We started from a nanobody of 116 residues, posed against a DUF5678 domain-containing protein from an unclassified Leptolyngbya.

The target sequence was: MSVSQERLNYPSAEVLAYMEQQAEEFEKMRSQLVKTHLGQYVWFESGQVLDADKDFEALAIRVCQEDENRPLFIKKVLLQDPHLIVRTPFR

The starting design was: QVQLQESGGGLVQPGGSLRLSCAASGDDVRFYLGGWYRQSPGKQRELVATITKSGRADHVYSVKGRFTISRENAKNAWYLQMNSLKPEDTGVYYCHALDEYLYLSWGQGTQVTVSS

Co-folded model of the target and the binder:
């Protein structure tokens, strides 16, 4: 039943905290985001949409031009998430 | 975080070939996208080629027909086959990836020198 603890340490605590912070900020703005980006994936940071696309892979190609190693918060904008345990490509 | 490691760079004569490889640490980290960028002295870094999880490959115009990006999902690695190399292809080639945890990583770079 045990999972290897070494594998469970990635992503780091700092990356997980970043993602949690962005998810909270995204949720505060969901009602606004659906008015302009419904059905799109957004690259979102600290209350701002930095880029968006209906095609996740097209968005990924553009955001990978960033010069630094870093986490990115990317999420599809929906009226509500489909399930509490939904397995999207990366949601 | 994830560490990317390039290999395959070197010195080659014009018209020659090289194959670059990029691999990540850890067998259980997968990638949405892998790619190659290059930087020549005095120039901005430029995209060379990308390949997505679905296999969608794109190449910059200057390398189309000469370079081919490919992906080996079983080894969690991607490659750049570089044929018909020209002096203007000289530069540092960096691998780059967006992993399944949405973390963006760069490798340290490998030198490619095309010179007679």
């Amino acid at each position: 039943m045990s999972v290897s603890q070494e594998r469970l340490n990635y992503p780091s605590a700092e990356v997980l905290a970043y993602m949690e912070q962005q998810a909270e900020e995204f949720e505060k703005m969901r009602s606004q985001l659906v008015k302009t980006h419904l059905g799109q994936y957004v690259w979102f940071e600290s209350g701002q949409v930095l880029d968006a696309d209906k095609d996740f892979e097209a968005l990924a190609i553009r955001v990978c031009q960033e010069d630094e190693n870093r986490p990115l918060f990317i999420k599809k904008v929906l009226l509500q998430d489909p399930h509490l345990i939904v397995r999207t490509p990366f949601r | 975080q994830v560490q990317l490691q390039e290999s395959g760079g070197g010195l080659v004569q014009p018209g020659g070939s090289l194959r670059l490889s990029c691999a990540a640490s850890g067998d259980d980290v997968r990638f949405y996208l892998g790619g190659w960028y290059r930087q020549s002295p005095g120039k901005q870094r430029e995209l060379v080629a990308t390949i997505t999880k679905s296999g969608r490959a794109d190449h910059v115009y200057s390398v189309k027909g000469r370079f081919t990006i490919s992906r080996e999902n079983a080894k969690n690695a991607w490659y750049l086959q570089m044929n018909s190399l020209k002096p203007e292809d000289t530069g540092v080639y960096y691998c780059h990836a967006l992993d399944e945890y949405l973390y963006l990583s760069w490798g340290q770079g490998t030198q490619v020198t095309v010179s007679s």

Every structure and binding outcome here was computed, with no experiment behind it. Residues were numbered sequentially along each chain, without an antibody scheme.

The binder's CDR2 and L33 lay against a target helix bearing E57, I61 and C64. Its CDR3 paired backbone to backbone with target R70 and L72, while its N-terminus and V29 gathered around target Y10. Each design was built on the best so far, which I'll call the template.

As a variant of the starting template, K53E with A57I was a stronger predicted binder and became the new template. In CDR2, position 53 only grazed target E57 before and after, and position 57 had no lasting contact, so the contacts left the gain unexplained.

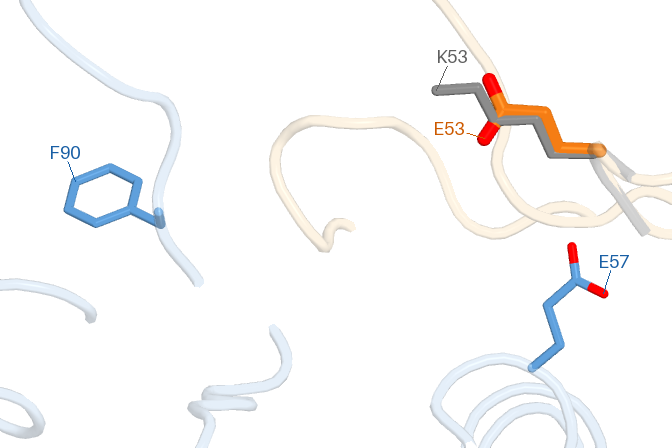
Binder K53E is shown with target E57 and F90, with the old side chain gray, the new one orange and target residues blue. These views use one predicted model apiece and draw its polar contacts as dashes; the description keeps to bonds found in a majority of the models.

With V29I and L98Y, predicted binding suffered badly. Binder V29 in CDR1 had rested on target Y10, and L98 in CDR3 on target A60 and C64. The variant had no reliable pose, perhaps because tyrosine was too bulky against the helix.

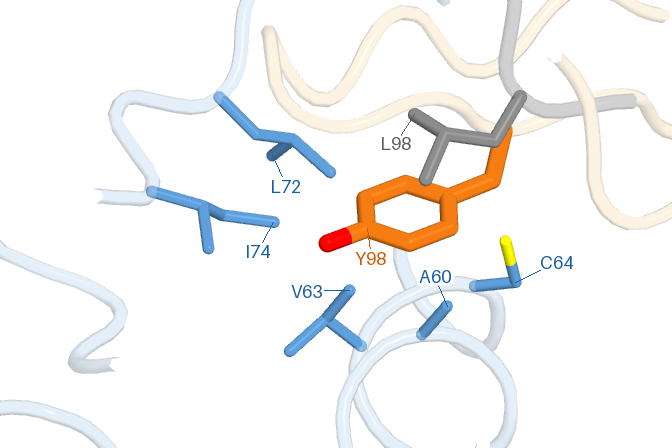
L98Y is laid onto the earlier pose, beside target A60, V63, C64, L72 and I74.

Put simply, D99I with Y103R was predicted to make the binder stick far less tightly. In CDR3, D99 had hydrogen-bonded to target Y10, and Y103 had lain against target V15, N69, R70 and P71. Neither replacement held a contact, the pose shifted, and the binder's N-terminus lost its hold.

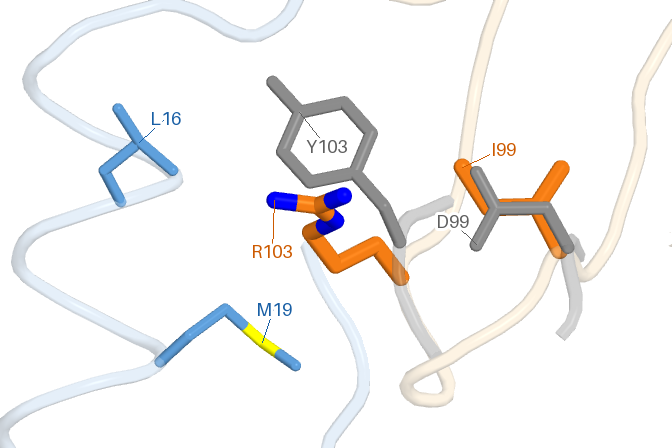
Y103R and D99I appear with target L16 and M19, the old binder laid onto the new pose.

Relative to the template, L33I with L102I greatly weakened the modelled association. Binder position 33, in CDR1, lost target I61. Position 102, in CDR3, kept its backbone bond and met target L72 and I74, but lost M19 and F56. Isoleucine branches closer to the backbone than leucine, so shape probably mattered as well as hydrophobicity.

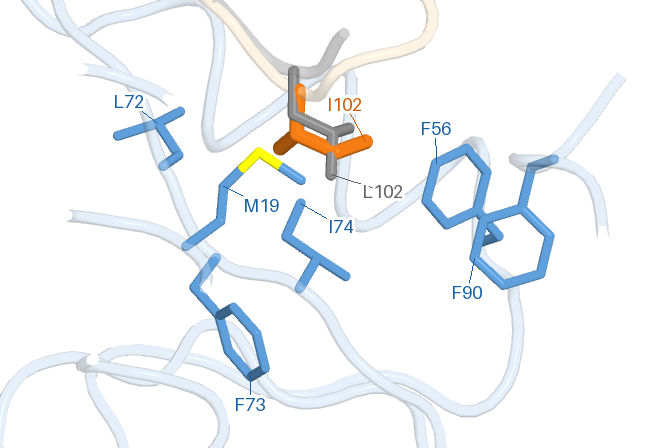
L102I is shown among target M19, F56, L72 and I74.

For V29I with R30K, the computed outcome was positive for binding, and this became the template. Binder I29 still rested on target Y10. Its CDR1 neighbor R30 had sat near target R91, whereas K30 made no lasting contact, which may have eased repulsion between positive charges. The result also pointed to L98Y as the likelier cause of the earlier loss.

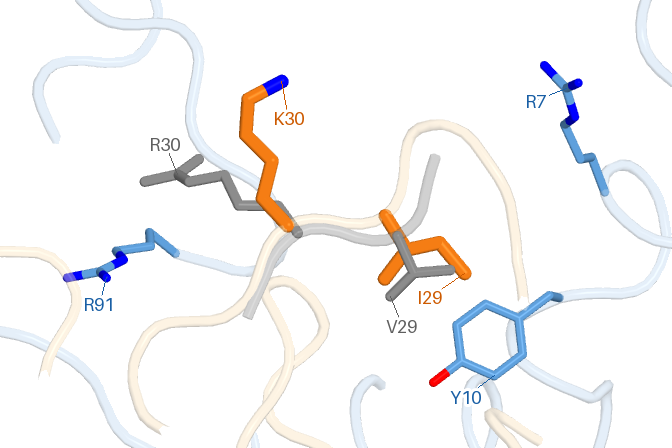
V29I and R30K are shown with target R7, Y10 and R91.

The design carrying L33I and E53V was predicted to lower affinity sharply. Binder L33 had covered target A60, I61 and C64, while E53 merely brushed target E57. No dependable pose emerged, and this second loss involving L33I cast suspicion on it without isolating it.

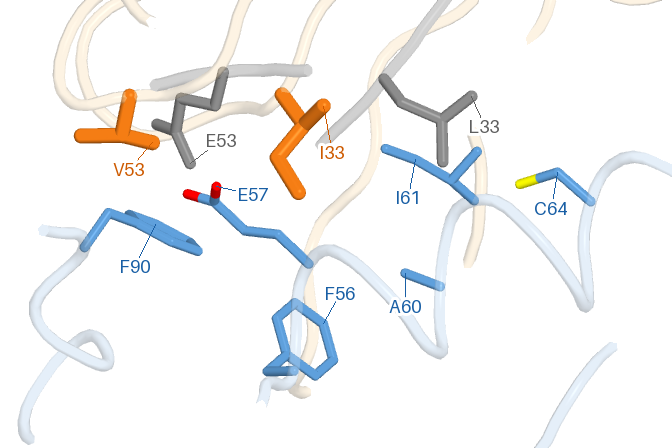
L33I and E53V are shown with target E57, A60, I61 and C64.

D27F with Y32A gave a weaker predicted binder than the template. In CDR1, D27 had only skimmed target R7, but Y32 had leaned on target F56. Neither replacement engaged the target, and binder I29 and R56 also lost packing. Removing the aromatic contact plausibly contributed.

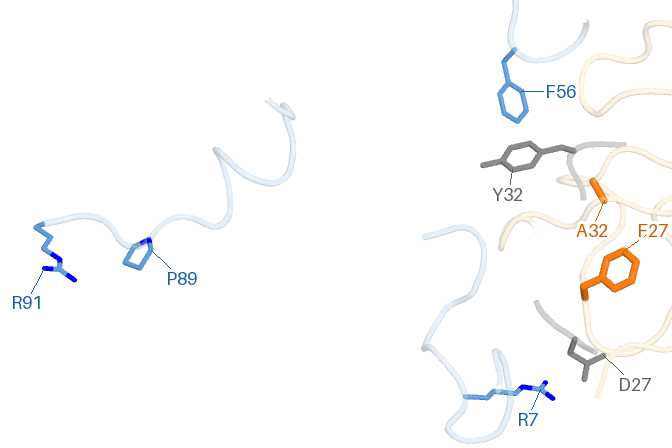
Y32A and D27F are shown with target R7, F56, P89 and R91.

When T52K and L98E came together, modelled binding suffered severely. Binder T52 in CDR2 had hydrogen-bonded to target E57 and touched I61, and binder L98 had rested on target C64. The variant could not be placed with confidence. Long, charged side chains may have suited these close contacts poorly, even with a glutamate near the lysine.

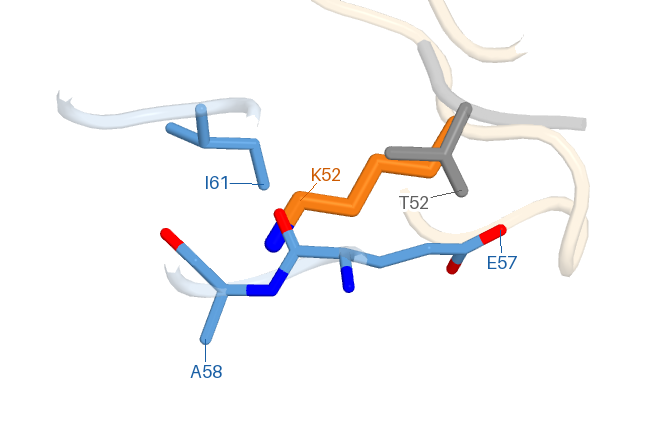
T52K is laid onto the earlier pose, beside target E57, A58 and I61.

H96E with L98I was expected to make the binder stick less tightly. Yet in CDR3, E96 now pressed against target C64, which histidine had only grazed, and I98 reached target A60 and L72 as well as C64. The added contacts didn't explain the loss, though partly burying a charge may have been costly.

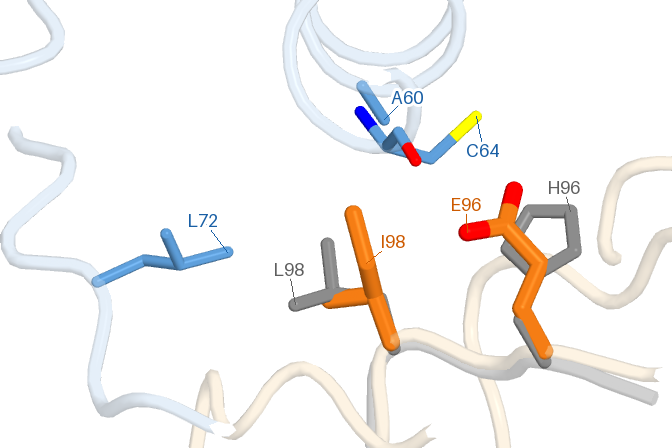
L98I and H96E are shown with target A60, C64 and L72.

Against the template, G34M with D58K greatly weakened the predicted association. Binder position 34 in CDR1 stayed off the target, position 58 in CDR2 remained at the fringe of target I61, and binder R56 lost its packing against target A58 and I61. Replacing glycine with methionine might have strained the binder itself, but the cause was unclear.

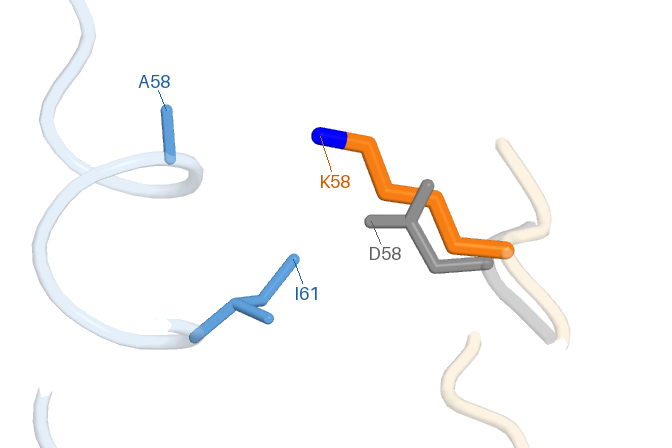
D58K appears with target A58 and I61, the old binder laid onto the new pose.

For G26N with D58E, the computed comparison favored binding, and this design became the template. Position 26 in CDR1 had no lasting contact either way. Binder E58, one methylene longer than aspartate, settled against target I61, as did binder T50, while R56 gave up that contact. The extra reach may have helped, though the substitutions weren't tested separately.

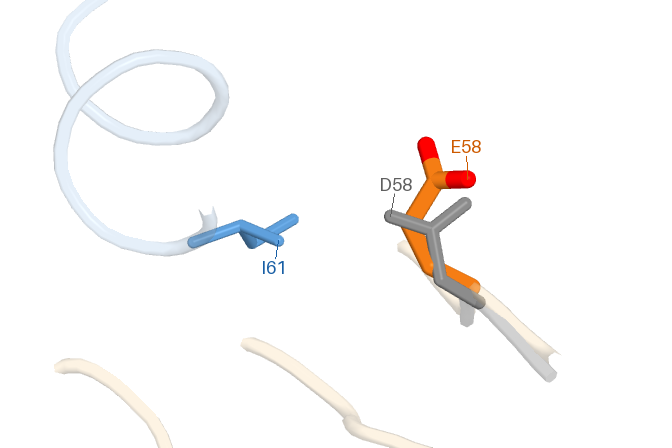
D58E is shown beside target I61.

The design with H96Q and L104W came out as strongly affinity-lowering in the prediction. Binder Q96 gained a hydrogen bond to the backbone of target C64, and W104 spread onto target V63 and E68. However, position 104 lost its backbone pairing with target R70, and binder L102 lost target M19. The large ring may have pushed CDR3 out of alignment.

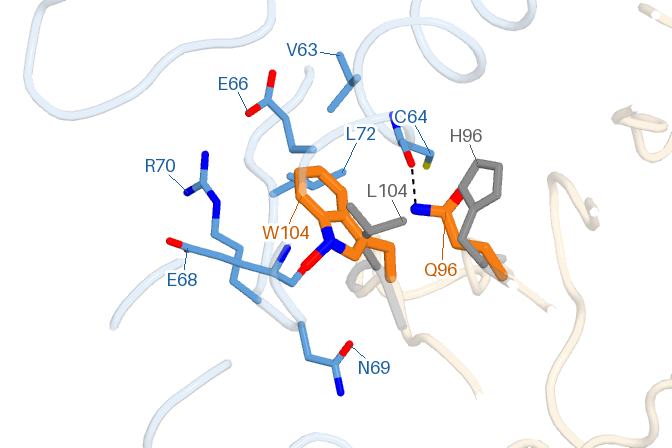
L104W and H96Q are shown with target V63, C64, E66, E68, R70 and L72.

D28G with R56K was predicted to be about as effective as the template, which stayed in place. Binder position 28 had no lasting contact in either form. K56 lost arginine's packing against target A58 but kept the salt bridge to target D55, suggesting that charge was the useful feature.

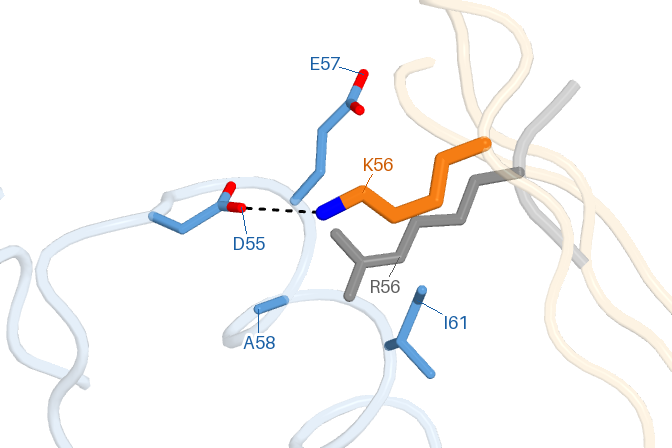
R56K is shown with target D55, E57, A58 and I61.

As for T50M with L98M, computed binding suffered heavily. Binder M50 touched target C64 as well as I61, and M98 extended from target C64 to A60 and V63, while binder L102 lost target F56. The longer side chains may have crowded the helix.

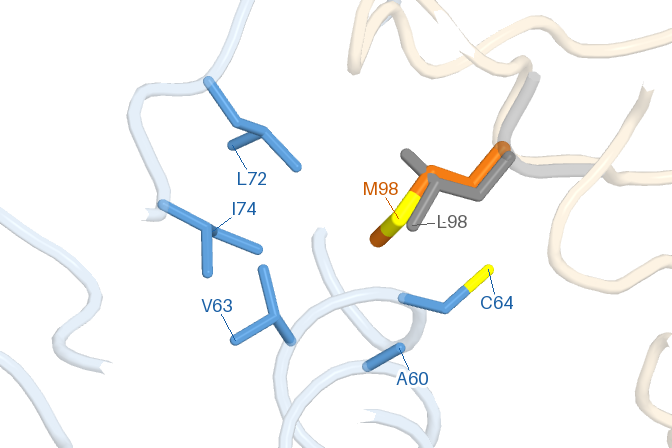
L98M is shown with target A60, V63, C64, L72 and I74.

L98M with D99L was predicted to make the binder hold on far less tightly. Binder M98 traded target C64 for A60 and V63. L99 could not form aspartate's hydrogen bond to target Y10, and a new bond to that residue from the backbone of binder E100 apparently did not compensate.

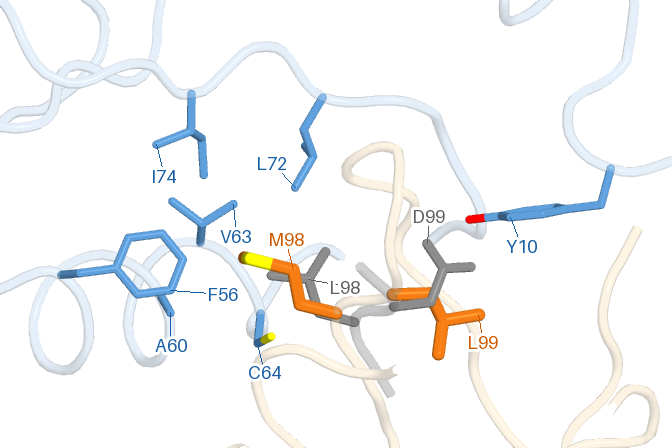
L98M and D99L are shown with target Y10, A60, V63 and C64.

Relative to the template, E53L with L102R greatly weakened the modelled association. Binder position 53 still just brushed target E57. R102 kept the backbone bond to target L72 and contact with F56 and I74, but lost M19, as isoleucine had. That hydrophobic patch was probably a poor home for a charge.

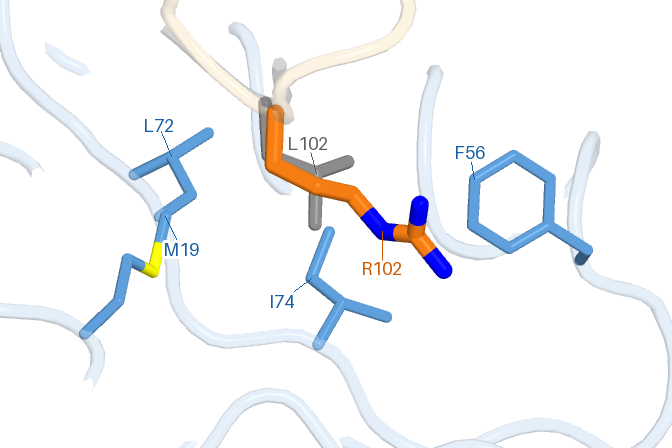
L102R is shown among target M19, F56, L72 and I74.

The best design overall therefore carried G26N, V29I, R30K, K53E, A57I and D58E. It was predicted to bind far better than the start, with a confidently modelled interface.

Its sequence was: QVQLQESGGGLVQPGGSLRLSCAASNDDIKFYLGGWYRQSPGKQRELVATITESGRIEHVYSVKGRFTISRENAKNAWYLQMNSLKPEDTGVYYCHALDEYLYLSWGQGTQVTVSS

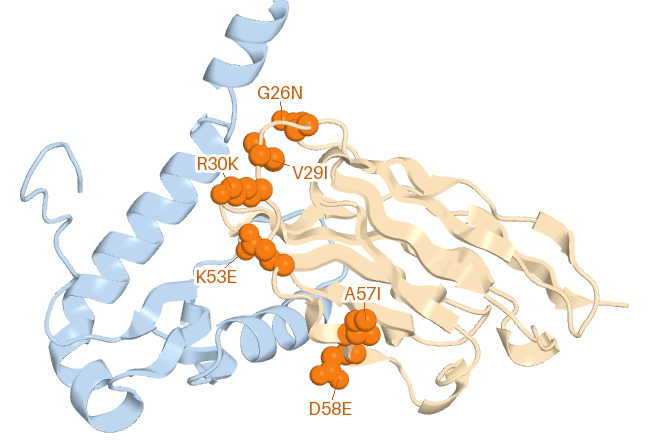
The whole final complex has the target in pale blue, the binder in pale orange and side chains that differ from the start as orange spheres.

So what did this target want? Substitutions always came in pairs, so the lessons about single positions were inferences. The predictions favored leucines at binder positions 33, 98, 102 and 104, covering the target helix around I61 and C64 and the patch of M19, F56 and I74, with CDR3's backbone paired to target R70 and L72. Around that core, they favored aromatics at binder 32 and 103, hydrogen bonds from binder T52 to target E57 and binder D99 to target Y10, and a positive charge at binder 56 facing target D55.

The predicted gains came at the rim, in designs that, for example, removed a like-charge encounter at binder 30 or extended the reach of binder 58. The changes to avoid were added bulk, charge or altered branching in the core, even when they brought more contacts.